Biochemist: The target is a DUF3088 domain-containing protein from Hyphomonadaceae.

Target sequence: MQKDTLYLLDPHNSDPAYPDAAYYCPDCIIMEGLLVSYPELSEKLEIHRINWARPRMEIVSLLGEDNQGSPVLILSDTGEGLDGVQQHDGHYFINDRNAILHALSRRHGIPAPHP

Starting minibinder: MSEEVRERIFNLMMESLTASKERRRELREEVRRIVEEAGVSDEEYAELLKEALRSVGSKKDAQRLLAFGISAFPSVFELAKEMGLFELAQ

In silico complex, binder last:
Amino acid sequence: MQKDTLYLLDPHNSDPAYPDAAYYCPDCIIMEGLLVSYPELSEKLEIHRINWARPRMEIVSLLGEDNQGSPVLILSDTGEGLDGVQQHDGHYFINDRNAILHALSRRHGIPAPHP
Amino acid sequence: MSEEVRERIFNLMMESLTASKERRRELREEVRRIVEEAGVSDEEYAELLKEALRSVGSKKDAQRLLAFGISAFPSVFELAKEMGLFELAQ
């Protein structure tokens, strides 16, 4: 990856597993809120809003079937010094919501999540 | 495609559901070899994948099968969406 890359479940798509109502992903909507509040962040990330339906092939093709949860931050490097970094096929990624928030603060200069 | 080729690919798809990660990689490579050798089109392959999806009894298996089928041939990803295969797997 040339940039830190953030995959989010698109808040404007239906989850076909829950066809009776519209839902959003709480962890993903927090990232959307950051992008609204700190617009400069969108210049530093590659951002993909993907469909809810499994298999999420955009993620699976990079991280495998076992790591297709969202949000996920795929790092442009090994993420030295960050918490929660995992590896799959040479890709380094974070899929824990709070660890993503801390990584965005440390790497891209937005404020940290409140303790 | 011939019925023989169709059955060969279908059987590999079914085997993938219970295969280890390493075996799934081998199965994907074998599917690629058959498709290339027989000149199977993207449309023919996607139709076979649709048939295979209809034959599995759980959504977890359907999702696993669809991941296998698209991973073997990433070029069919958009066609699979257009054909409603993701809806079948939910």

Structural biologist: Every structure and every gain or loss in binding discussed here is computed, not measured.

Biochemist: How does the binder mutant L66W/A67Y/F77K fare?

Structural biologist: It scores far below the starting design, which remains the current lead. Originally, L66 and A67 in binder helix 4 rest against target P55, while F77 in helix 5 covers target M57 and E58. The mutant cannot be placed reliably. Bulky rings may crowd the proline, and lysine is a poor partner for methionine, but these effects can't be separated.

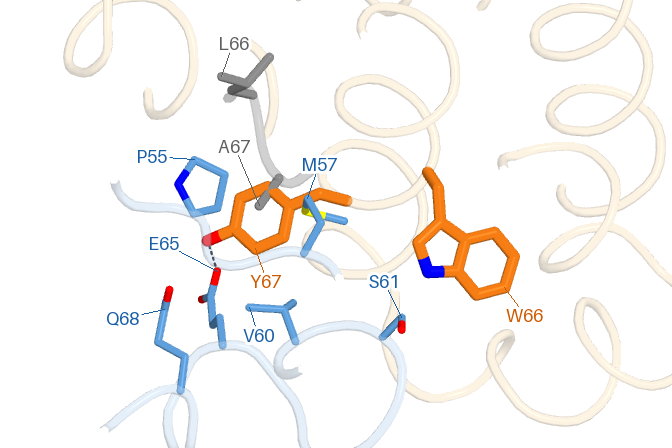
Binder changes A67Y and L66W near target P55, M57 and E65, with old side chains gray, new ones orange and target residues blue. Only one of the repeated predictions is pictured each time, with dashes for its possible hydrogen bonds; the discussion ignores those that don't recur across predictions.

Biochemist: What about A67G/F77L/Q90R?

Structural biologist: The calculation strongly disfavors it. Besides trimming binder positions 67 and 77, it replaces the terminal Q90, which touches target P16 and A53 and hydrogen-bonds to the backbone of target R54. No dependable arrangement emerges to show which change matters.

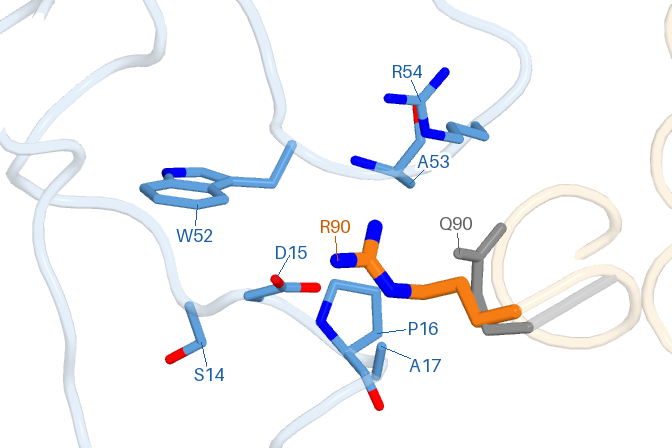
Q90R laid onto the earlier design's pose, near target P16, A53 and R54.

Biochemist: And A67G by itself?

Structural biologist: That scores below the current lead. Alanine's methyl group sits against target P55, whereas glycine only grazes P55, M57 and E65. The likely cost is a small hydrophobic contact, and perhaps some helix stability.

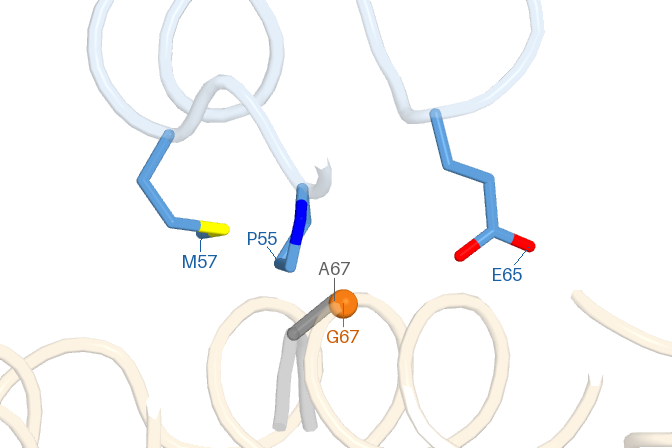
A67G beside target P55, M57 and E65.

Biochemist: Suppose that position takes a charge, with A67E.

Structural biologist: The modelled interface deteriorates sharply, leaving no trustworthy pose. A longer, acidic side chain now occupies the spot beside target P55, with target E65 nearby. Both size and charge could count against it.

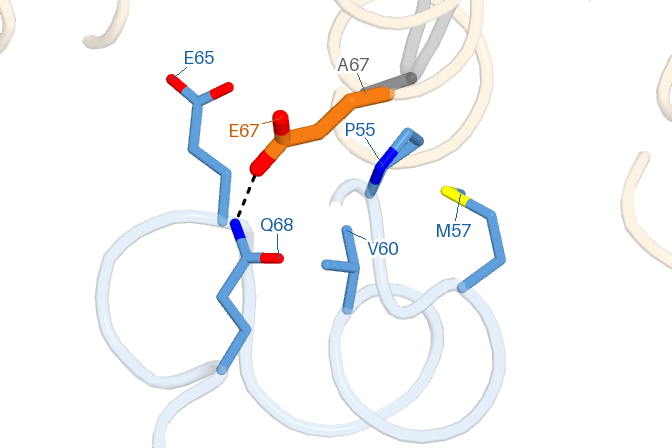
A67E near target P55, M57, E65 and Q68.

Biochemist: What does Q63W/R64K/A67F do?

Structural biologist: It falls far below the current lead. In helix 4, binder Q63 lies against target R54 and P55, and binder R64 forms a salt bridge with target E65. Lysine keeps the charge, so I suspect crowding of P55 by the new rings, though the mutant's placement is too uncertain to tell.

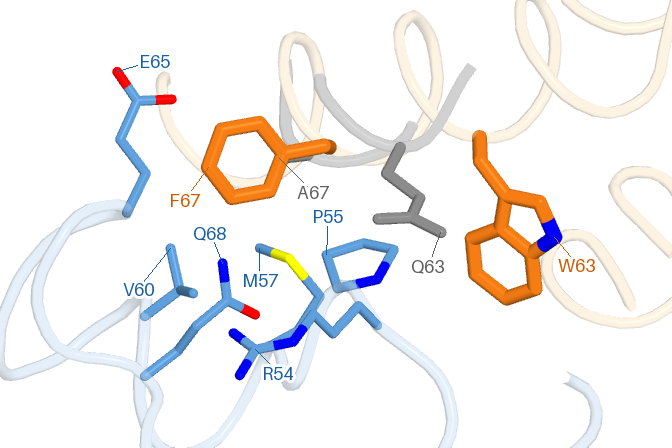
A67F and Q63W around target R54, P55 and M57.

Biochemist: How about Q63W/R64N?

Structural biologist: This is disfavored by the calculation. The binder shifts, with W63 meeting target P55 and M57, while neutral N64 gives up the salt bridge to target E65. Binder R25 now pairs with target D66, and binder R28 with E65 and D66. However, binder L66 and F86 leave P55, and binder I70 leaves M57. The new charge pairs apparently don't make up for what is lost.

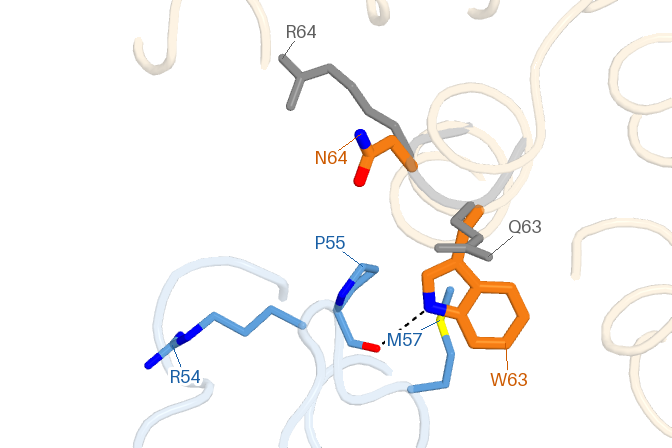
Q63W and R64N near target R54, P55 and M57, with the old binder laid onto the new pose.

Biochemist: Where does Q63E/I70N land?

Structural biologist: Far below the current lead, and without a credible docked structure. Binder I70, in helix 4, normally makes a hydrophobic contact with target M57, which a short, polar asparagine would struggle to replace. The new charge at binder position 63, beside target P55, may also contribute.

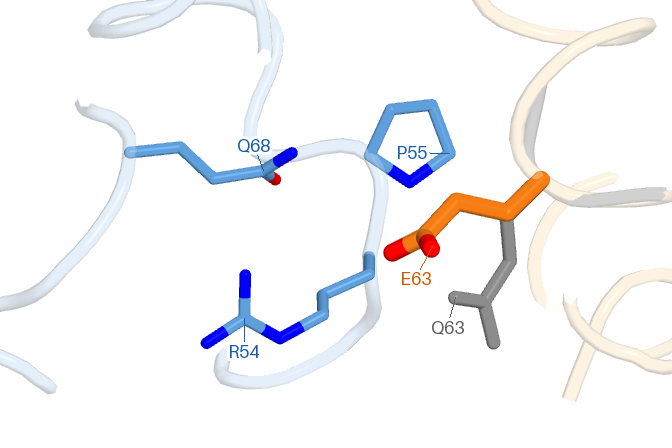
Q63E laid onto the earlier design's pose, near target R54, P55 and Q68.

Biochemist: What happens with S20D/R54K/K60E in the binder?

Structural biologist: The modelled interface improves, and this becomes the current lead. These positions, in a loop, helix 3 and helix 4 respectively, make no consistent target contact before or after. Yet the pose moves. In helix 2, binder K21 reaches target D66, and binder R28 lies along target E65 and forms a salt bridge with it. Binder Q63 leaves target R54, and binder L66 and F86 leave target P55. The benefit seems indirect, and I can't assign it to one change.

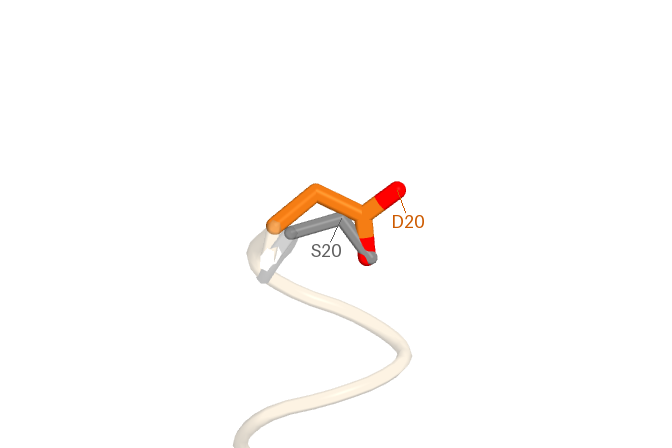
S20D, with the old binder laid onto the new pose and no target residue close enough to draw.

Biochemist: How does R28Y/A67E compare with that?

Structural biologist: It scores far lower. In the current lead, binder R28 bridges to target E65 and D66, but tyrosine merely brushes target H88. Binder E67 keeps the P55 contact and hydrogen-bonds to target Q68, while bringing its negative charge close to target E65. Binder S71 also stops resting against E65. Removing a positive charge and adding a negative one probably suits this acidic loop badly.

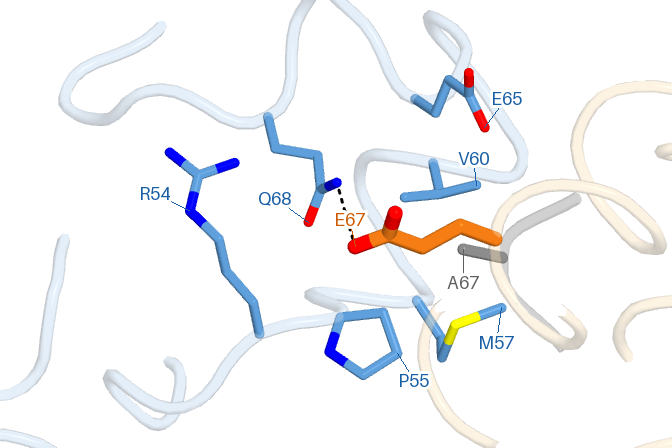
A67E near target P55, E65 and Q68.

Biochemist: What comes of L27I/V40I/S71A?

Structural biologist: The calculation disfavors it heavily and finds no convincing pose. Binder L27, in helix 2, and V40, in a loop, have no regular target partner. But S71, in helix 4, hydrogen-bonds to the backbone of target E65, and alanine lacks the necessary hydroxyl. That is a plausible cause, though the isoleucines might disturb the binder's own fold.

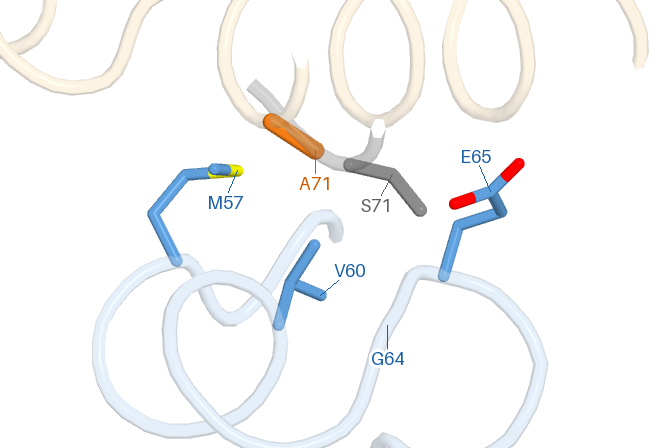
S71A beside target M57, V60, G64 and E65.

Biochemist: And R24Y/A67G/I70Q?

Structural biologist: The modelled interface deteriorates severely. Binder R24, in helix 2, supplies a salt bridge to target E65, A67 meets target P55, and I70 now nestles among target M57, V60 and S61. The mutant removes the charge, the methyl and the hydrophobic branch together, and its position on the target is left unresolved.

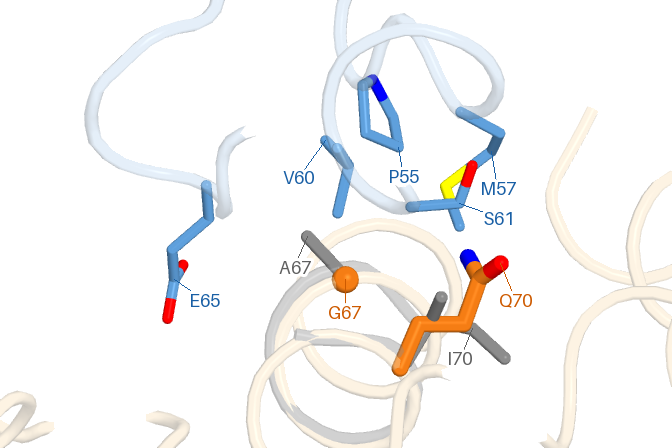
I70Q and A67G laid onto the earlier design's pose, near target P55, M57, V60 and S61.

Biochemist: What is the effect of D61A?

Structural biologist: It scores above the current lead and takes its place. Neither residue at this helix 4 position holds a contact with the target, so contacts don't explain the gain. Alanine suits a helix better than aspartate does, which might steady the segment carrying so much of the binder's interface.

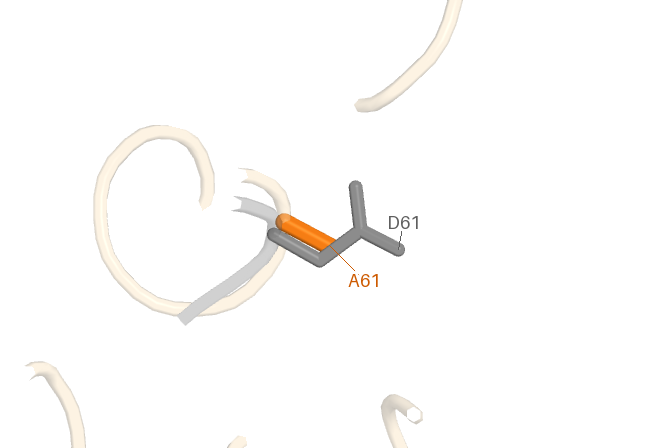
D61A, with no target residue close enough to draw.

Biochemist: How does L66M/A67E do?

Structural biologist: It is disfavored by the calculation. Binder L66 now leans on target M57, and methionine preserves that contact. Binder E67 again touches target P55 and hydrogen-bonds to Q68, close to the like charge of E65. Since A67E also scores poorly alone, it is the likelier culprit, although the drop is smaller here.

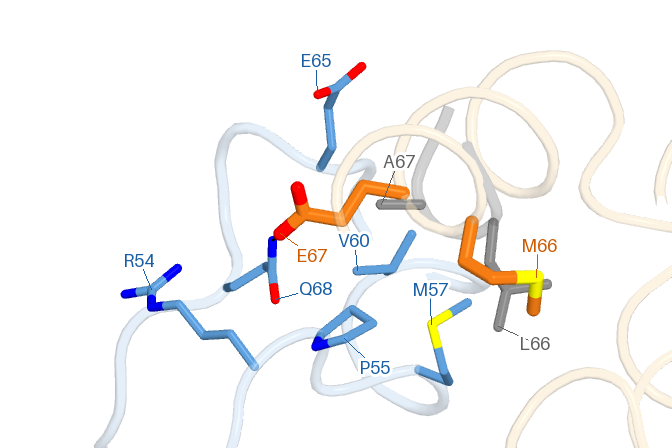
A67E and L66M near target P55, M57, E65 and Q68.

Biochemist: What about L66F/F68I?

Structural biologist: That scores well below the current lead, by a large margin. Binder F66 still meets target M57, and I68 makes fuller contact with target E65 than the phenylalanine did. Binder R24 gains a salt bridge to target D66, and S71 a hydrogen bond to E65. Meanwhile, binder R28 loses its D66 bridge and its snug fit against E65, and I70 loses target V60. With such mixed exchanges, the contacts don't readily explain so large a drop.

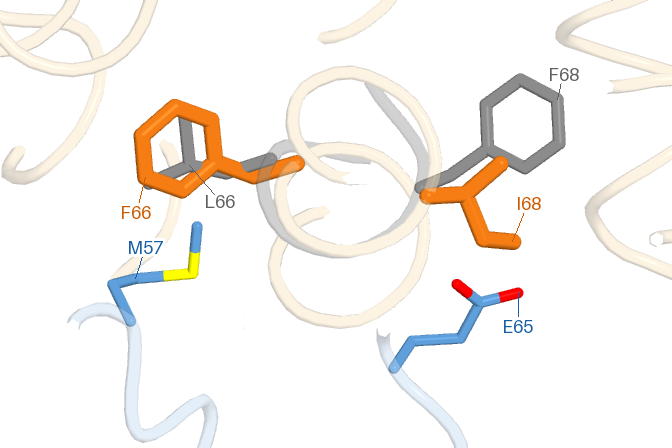
L66F and F68I beside target M57 and E65.

Biochemist: And F77Y/F86M?

Structural biologist: The calculation favors it, so both changes join the current lead. Binder Y77 covers target M57, E58 and S61, as phenylalanine did, and M86 in helix 6 keeps the contact with M57. Binder I70 slips away from target V60. Tyrosine's hydroxyl may suit the polar surroundings, or flexible methionine may fit more comfortably, but no new contact accounts for the gain.

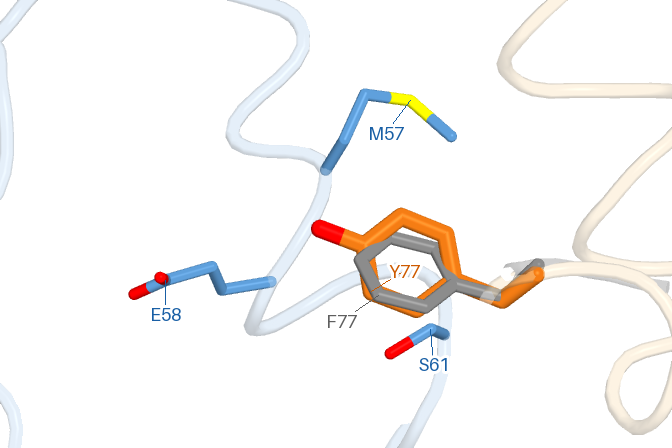
F77Y against target M57, E58 and S61.

Biochemist: How does Q63F/F68V/Y77R turn out?

Structural biologist: The modelled interface deteriorates greatly, and no pose can be trusted. Binder Q63 adjoins target P55, F68 only skims target E65, and Y77 spreads over target M57, E58 and S61. Arginine could in principle pair with E58, but sacrifices the aromatic ring over M57. The other changes may share the blame.

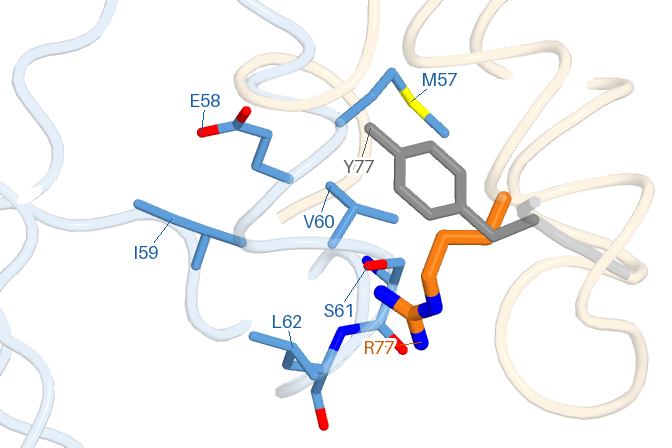
Y77R laid onto the earlier design's pose, near target M57, E58 and S61.

Biochemist: What does R24D/A67P give?

Structural biologist: It scores far below the current lead and has no reliable placement. Aspartate reverses the charge that binder R24 offers to target E65, while proline is liable to kink helix 4 just where it meets target P55. Either could be enough.

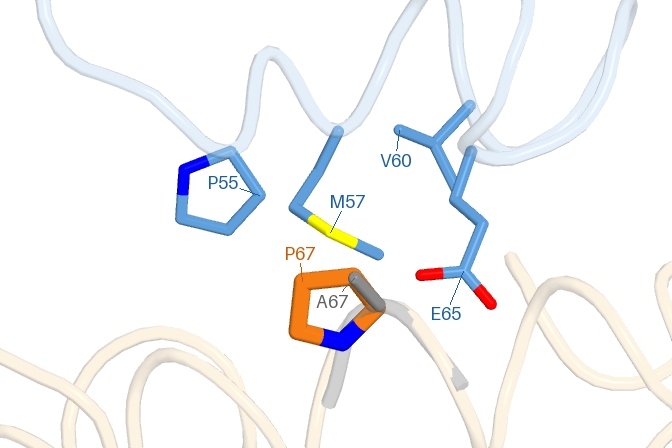
A67P laid onto the earlier design's pose, near target P55, M57, V60 and E65.

Biochemist: And Q63M?

Structural biologist: It is disfavored by the calculation. Methionine touches target P55 just as glutamine does, so the contacts offer no explanation. Perhaps a polar tip suits this spot better than a hydrophobic one.

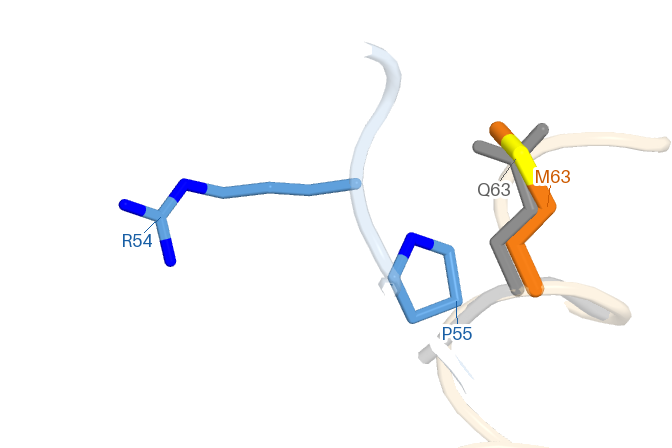
Q63M beside target R54 and P55.

Biochemist: Which design comes out best overall?

Structural biologist: The one carrying S20D/R54K/K60E/D61A/F77Y/F86M. It scores far above the start, and its interface is predicted with confidence.

Final sequence: MSEEVRERIFNLMMESLTADKERRRELREEVRRIVEEAGVSDEEYAELLKEALKSVGSKEAAQRLLAFGISAFPSVYELAKEMGLMELAQ

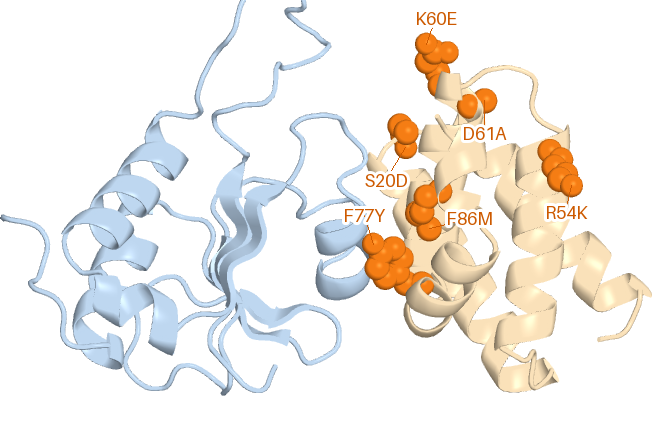
The final complex, with the target pale blue, the binder pale orange and side chains that differ from the start as orange spheres.

Biochemist: So what does this target want from a binder?

Structural biologist: The predictions favor hydrophobic cover for target M57, supplied by binder L66, I70, Y77 and M86, with the ring at 77 extending over target E58 and S61. Beside target P55, they prefer alanine at binder position 67 to glycine or glutamate, and glutamine at 63 to methionine.

They also favor positive side chains facing the target's acidic loops. Binder R24 and R28 pair with target E65, R28 also with D66, and R32 with D89, while binder K21 rests against D66. Binder S71 adds a hydrogen bond to the E65 backbone.

The calculations argue against bulky rings at binder positions 63, 66 and 67, polar replacements for I70, and giving up the ring at 77, the hydroxyl at 71 or the arginines at 24 and 28, although that evidence comes from combined changes. The predicted gains come from conservative swaps around target M57 and from binder positions with no direct contact, all with A67 kept against target P55 and the arginines kept facing E65.